Target, kynurenine formamidase from Desulfovibrionaceae: MQTIDLSHTIRTGMPVFPGDETPNVRRTHFVKKHGFAQTALTLTTHAGTHVDAAAHLFLDAPTLDGLGPDNFTGWGAVLDLTALTTPLIDQPALASLADIDSLDFALLHTGWDRHWNTDRYYRDFPTLTQTAARFLAGLGLKGVGVDTPSPDPVDSHDLPAHRILFDHGLTIVENLTRLGDLPSESFIFCCLPLKIADGEASPCRAVGIAL

Starting binder, a nanobody: EVQLVESGGGLVQPGGSLRLSCAASGRLEFVIILAWFRQAPGQEREFVAGITWWSGEELYADSVRGRFTNSRDNSKNTLYLQMNSLRAEDTAVYYCAAIERLRRKGRITKEDVAYWGQGTLVTVSS

The site spans target loops around D60, I100 and G140 and helical stretches carrying R134 and D167. The nanobody meets it with all three binding loops, CDR1 to CDR3, and is numbered sequentially, without an antibody scheme. Every structure and binding effect here is computed, not measured. Each variant is built on the best design so far, the reference, and compared with it.

Problem: If you try K105->R in the binder, what outcome would you anticipate?

Solution: A predicted decline. In CDR3, K105 hydrogen-bonds to the backbone of target I100 and rests against L139. Arginine keeps the charge, but the complex cannot be modelled reliably, so the cause is unclear.

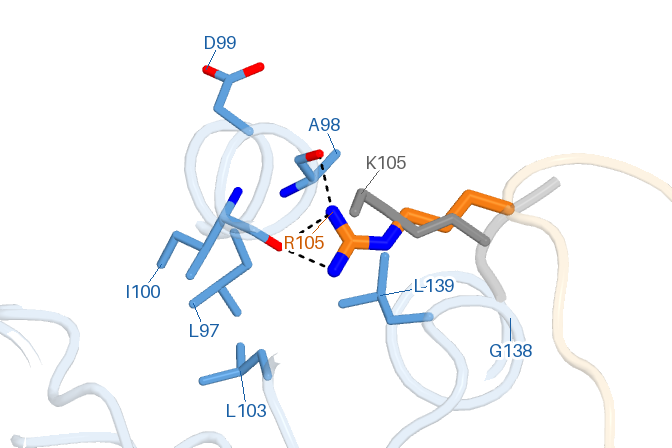
K105->R near target I100 and L139, with the old side chain gray, the new one orange and target residues blue. The close-ups each come from a single predicted structure, whose polar contacts are dashed; some don't hold up in repeat predictions, and the text doesn't count them.

Problem: Is S55->Q + L102->V predicted to be harmful or helpful?

Solution: Harmful, apparently. S55 in CDR2 hydrogen-bonds to target D167 through both backbone and side chain, while L102 in CDR3 only grazes the target. The variant has no trustworthy pose, and neither substitution can be singled out.

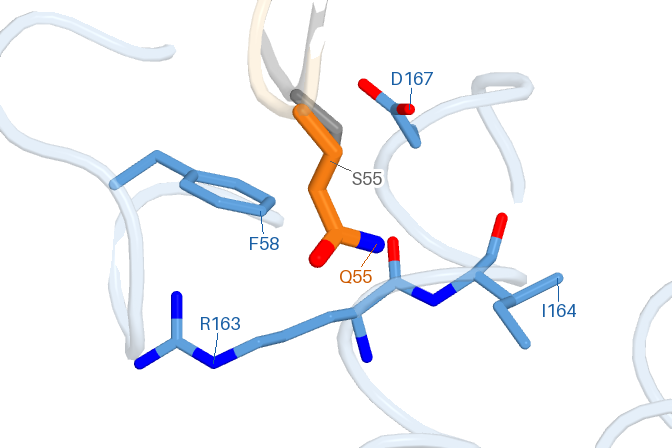
S55->Q with target R163, I164 and D167.

Problem: Is the F30->H variant a poorer predicted binder than the reference?

Solution: No, an equivalent one, and the reference stays. F30 in CDR1 lies against target P62, G66 and L67, whereas histidine just brushes P62 and G66. The contacts do not explain why this costs so little.

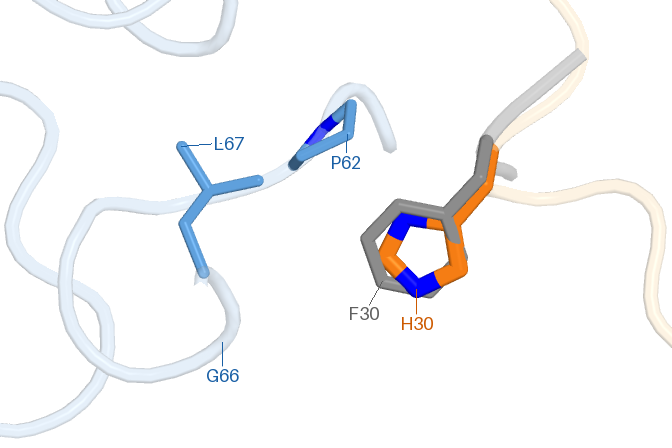
F30->H with target P62, G66 and L67.

Problem: What would you expect from E29->T?

Solution: A predicted improvement, making this the new reference. E29 in CDR1 hardly reaches target D60 and P62, but threonine settles against P62. Removing a negative charge near D60 probably helps too.

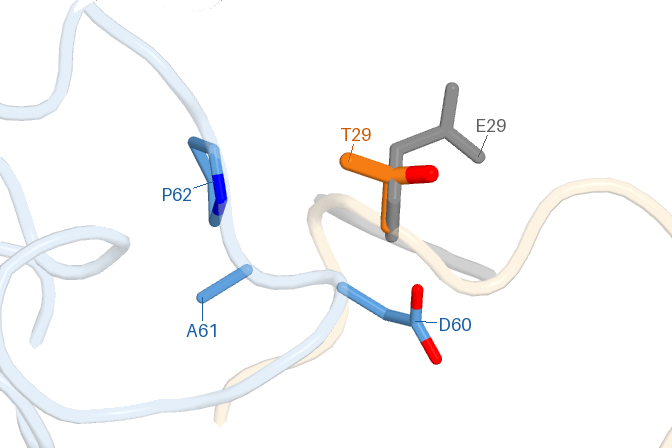
E29->T with target D60, A61 and P62.

Problem: Does L102->T + G106->S hurt or help predicted binding?

Solution: It appears to hurt. In CDR3, position 102 loosens its contact with target H168, and 106 loses its backbone hydrogen bond to target G138. Binder R104 takes over K105's bonds to the target's A98 and I100 backbone, and K105 leaves L139. The loop seems to shift, and either substitution could be responsible.

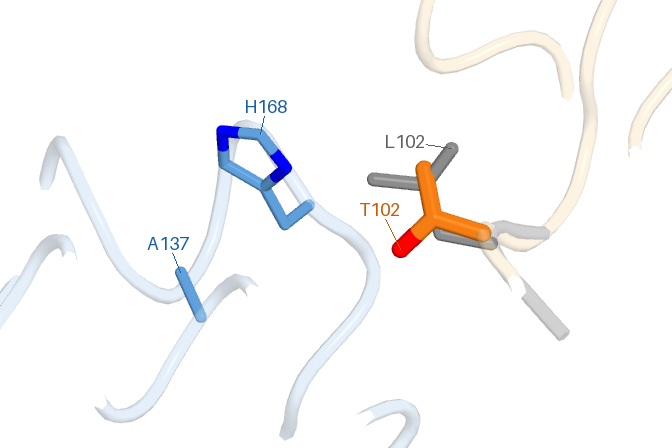
L102->T with target A137 and H168.

Problem: Is the W53->R variant expected to bind less well than the reference?

Solution: No, far better, and it becomes the reference. W53 in CDR2 has no lasting target contact. Arginine forms a salt bridge with target D60 and hydrogen-bonds to its backbone, so an idle position now complements an acidic one. Binder T29 also gains a hydrogen bond to D60 and contact with A61, while binder W54 trades packing on D60 for target A54.

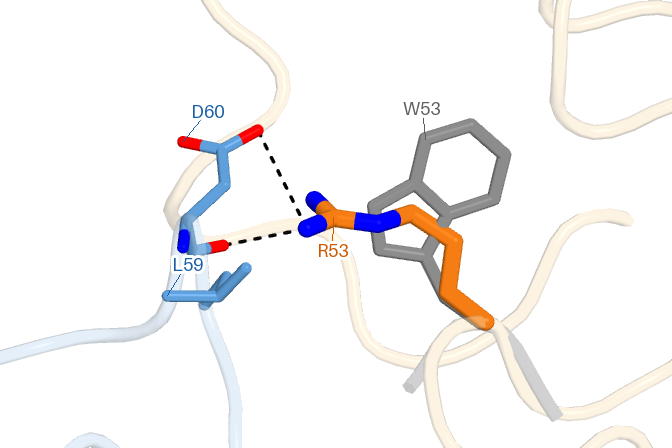
W53->R with target L59 and D60.

Problem: If you try T29->D + F30->Y, what would you anticipate?

Solution: A large predicted decline. Aspartate gives up T29's hold on target D60 and A61, and binder R53 loses its bonds to D60. Tyrosine adds a hydrogen bond to the backbone of target G66 but leaves P62. Repulsion between D29 and target D60 would fit the earlier gain from removing glutamate, though this pair cannot isolate it.

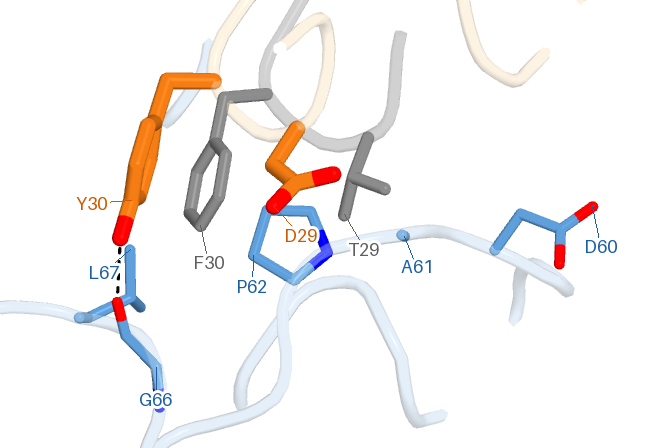
T29->D + F30->Y with target D60, P62, G66 and L67.

Problem: Is T52->Y harmful or helpful in the predictions?

Solution: Very harmful, apparently. T52 in CDR2 touches and hydrogen-bonds to target D167. Tyrosine still touches it but bonds to H168 instead, and binder K105 loses its bonds to the target backbone. Despite new bonds from binder R101 and R104, the ring is probably too large for a spot that suits a short hydroxyl side chain.

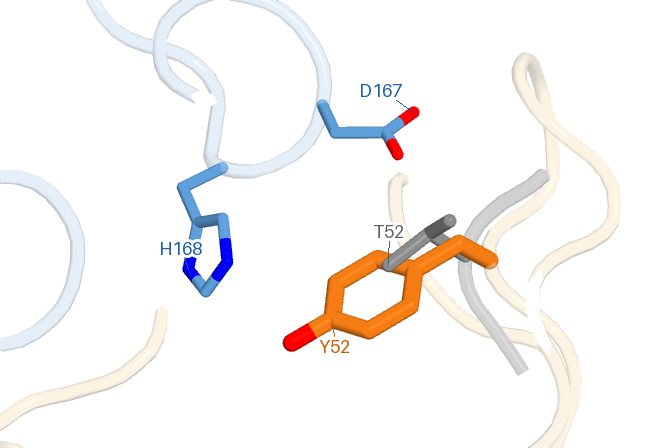
T52->Y with target D167 and H168.

Problem: Is the K105->Y variant a weaker predicted binder than the reference?

Solution: Yes, much weaker. Lysine hydrogen-bonds to the backbone of target A98 and I100, whereas tyrosine moves to R134, F135 and G138. Binder T29 and F30 lose contacts too. Since arginine also fared worse, this spot may need lysine's slim shape as well as its charge.

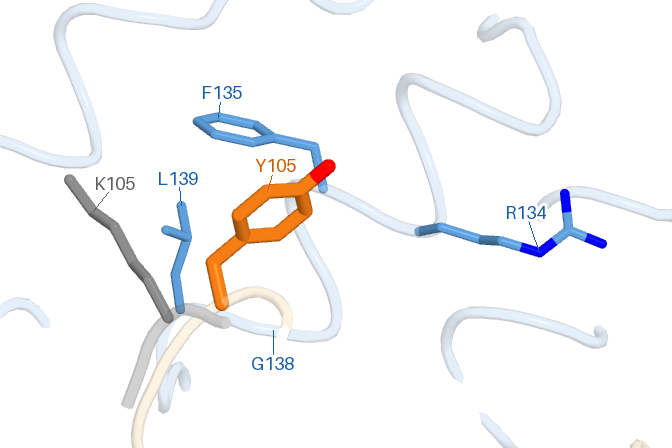
K105->Y with target R134, F135 and G138, the old binder laid onto the new pose.

Problem: What outcome would you expect from L28->Y?

Solution: A predicted decline. L28 in CDR1 skims target D60, and tyrosine finds no stable contact. Binder W54 loses a hydrogen bond to the D60 backbone, but these small changes explain little.

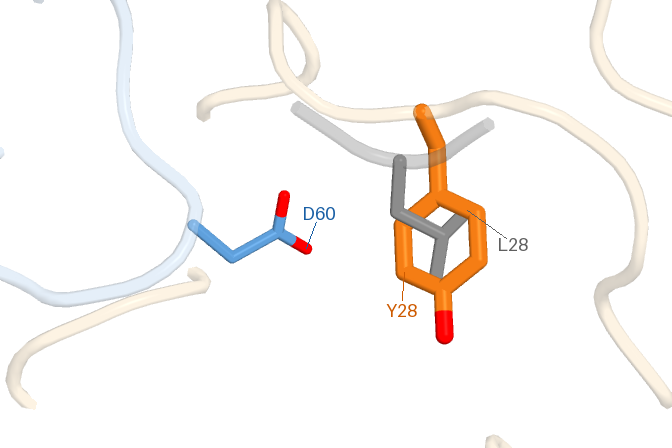
L28->Y with target D60.

Problem: Does F30->L harm or help modelled binding?

Solution: It seems to harm it. Leucine keeps contact with target P62 but loses G66 and L67. As histidine was tolerated on an earlier reference, a flat ring may matter more here than hydrophobicity alone.

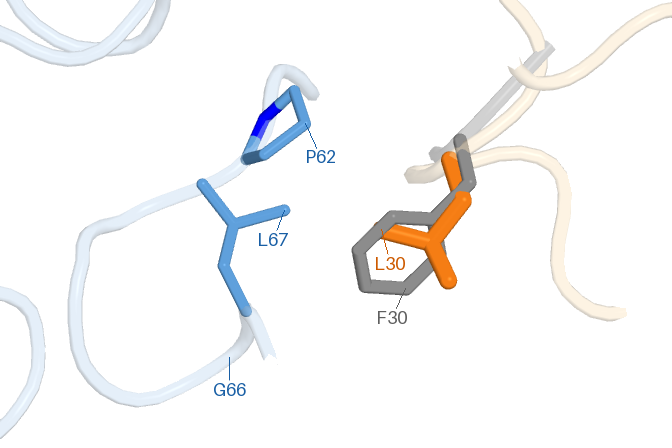
F30->L with target P62, G66 and L67.

Problem: Is the S55->W variant predicted to bind more poorly than the reference?

Solution: Yes, more poorly. Tryptophan spreads over target P160, R163, I164 and D167 and keeps the backbone bond to D167, but serine's side-chain bond is gone. The added surface apparently cannot replace a small, well-placed hydroxyl.

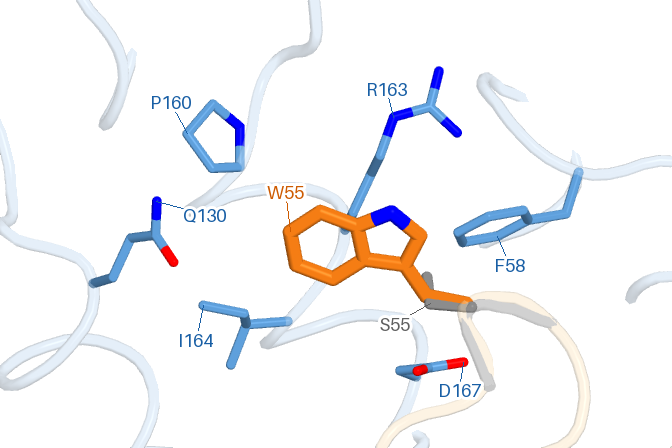
S55->W with target P160, R163, I164 and D167.

Problem: If you try I32->T + L102->K, what would you anticipate?

Solution: A predicted improvement, and both are carried forward. In CDR1, position 32 shifts from target H168 and G169 to D167 and H168, a polar pair that plausibly suits threonine. K102, like leucine, makes only glancing contact. Its neighbor R101 gains hydrogen bonds to the backbone of target G140 and L141 and leans on K142, while binder K105 loses its bond to I100. The credit cannot be divided between the substitutions.

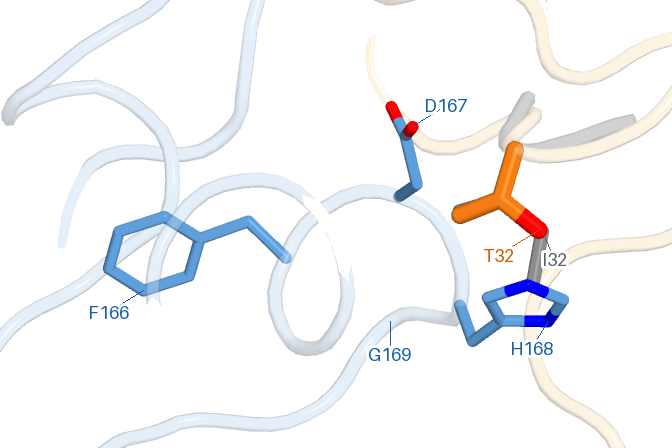
I32->T with target D167, H168 and G169.

Problem: Is W54->F predicted to be harmful or helpful?

Solution: Neither, apparently, so tryptophan stays. Phenylalanine still fits against target A54, F58, A61, F166 and D167, giving up P62 and the hydrogen bond to the D60 backbone. Aromatic packing seems to be this CDR2 position's main job.

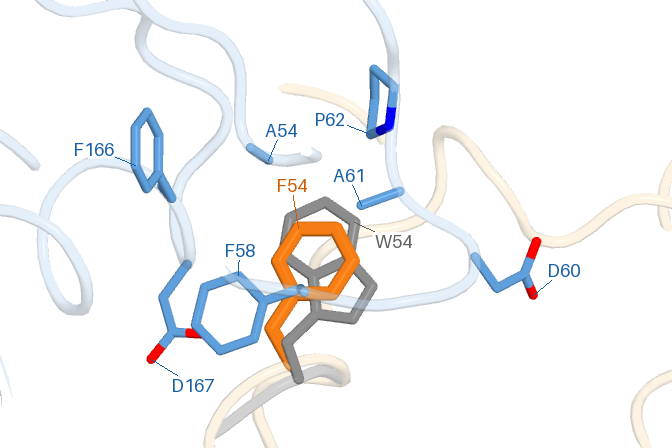
W54->F with target A54, F58, A61 and F166.

Problem: Is the E57->S variant a poorer computed binder than the reference?

Solution: No, an equivalent one, and glutamate is kept. E57 in CDR2 forms a salt bridge with target R134 but also sits near the like charge of D167. Serine removes both attraction and repulsion, which may roughly cancel.

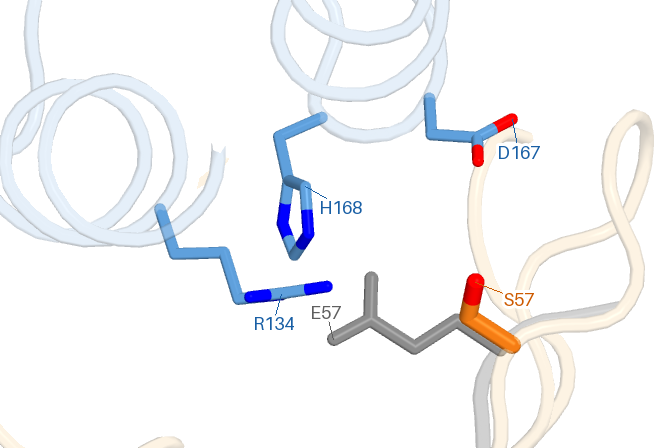
E57->S with target R134 and D167.

Problem: What would you expect from G106->N?

Solution: A predicted decline. As in the variant with serine here, the backbone hydrogen bond to target G138 disappears. Binder R101 also loses its hold on target G140, L141 and K142. Glycine probably allows a close approach or a backbone shape that a side chain disrupts.

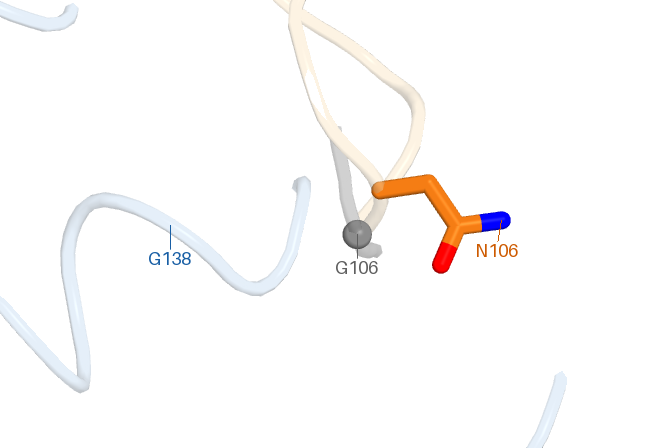
G106->N with target G138.

The best design overall carries E29->T + I32->T + W53->R + L102->K. It has a confidently modelled interface and is predicted to bind far better than the start.

Final sequence: EVQLVESGGGLVQPGGSLRLSCAASGRLTFVTILAWFRQAPGQEREFVAGITRWSGEELYADSVRGRFTNSRDNSKNTLYLQMNSLRAEDTAVYYCAAIERKRRKGRITKEDVAYWGQGTLVTVSS

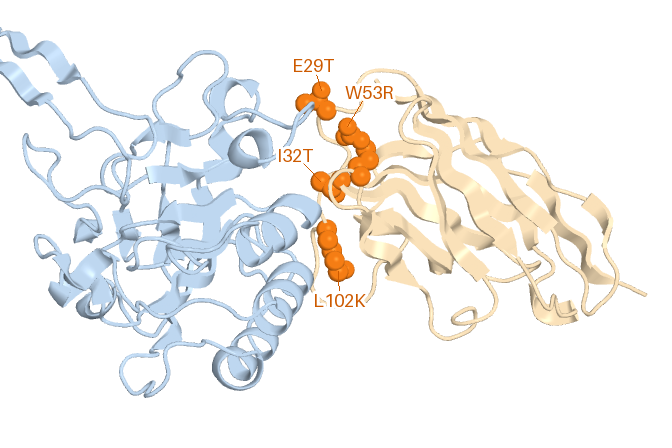
The final complex, target pale blue and binder pale orange, with side chains that differ from the start as orange spheres.

So what does this target want? Around its D60, the predictions favor arginine at binder position 53 and a small, neutral threonine at 29, with acidic side chains kept away. They favor rings on the neighboring surfaces: phenylalanine or histidine at 30 by target P62, and tryptophan or phenylalanine at 54 against target F58 and F166.

At target D167, they favor short hydroxyl side chains, T52 and S55, over bulky aromatics, even ones that touch more surface. T32 with K102 is favored as a pair, while the salt bridge from binder E57 looks optional.

In CDR3, the favored design grips the target's backbone: R101 at G140 and L141, G106 at G138, and K105 at A98, with a salt bridge to target D101 as well. The predictions argue for keeping that lysine and glycine, and against assuming that even a swap as mild as lysine to arginine is safe.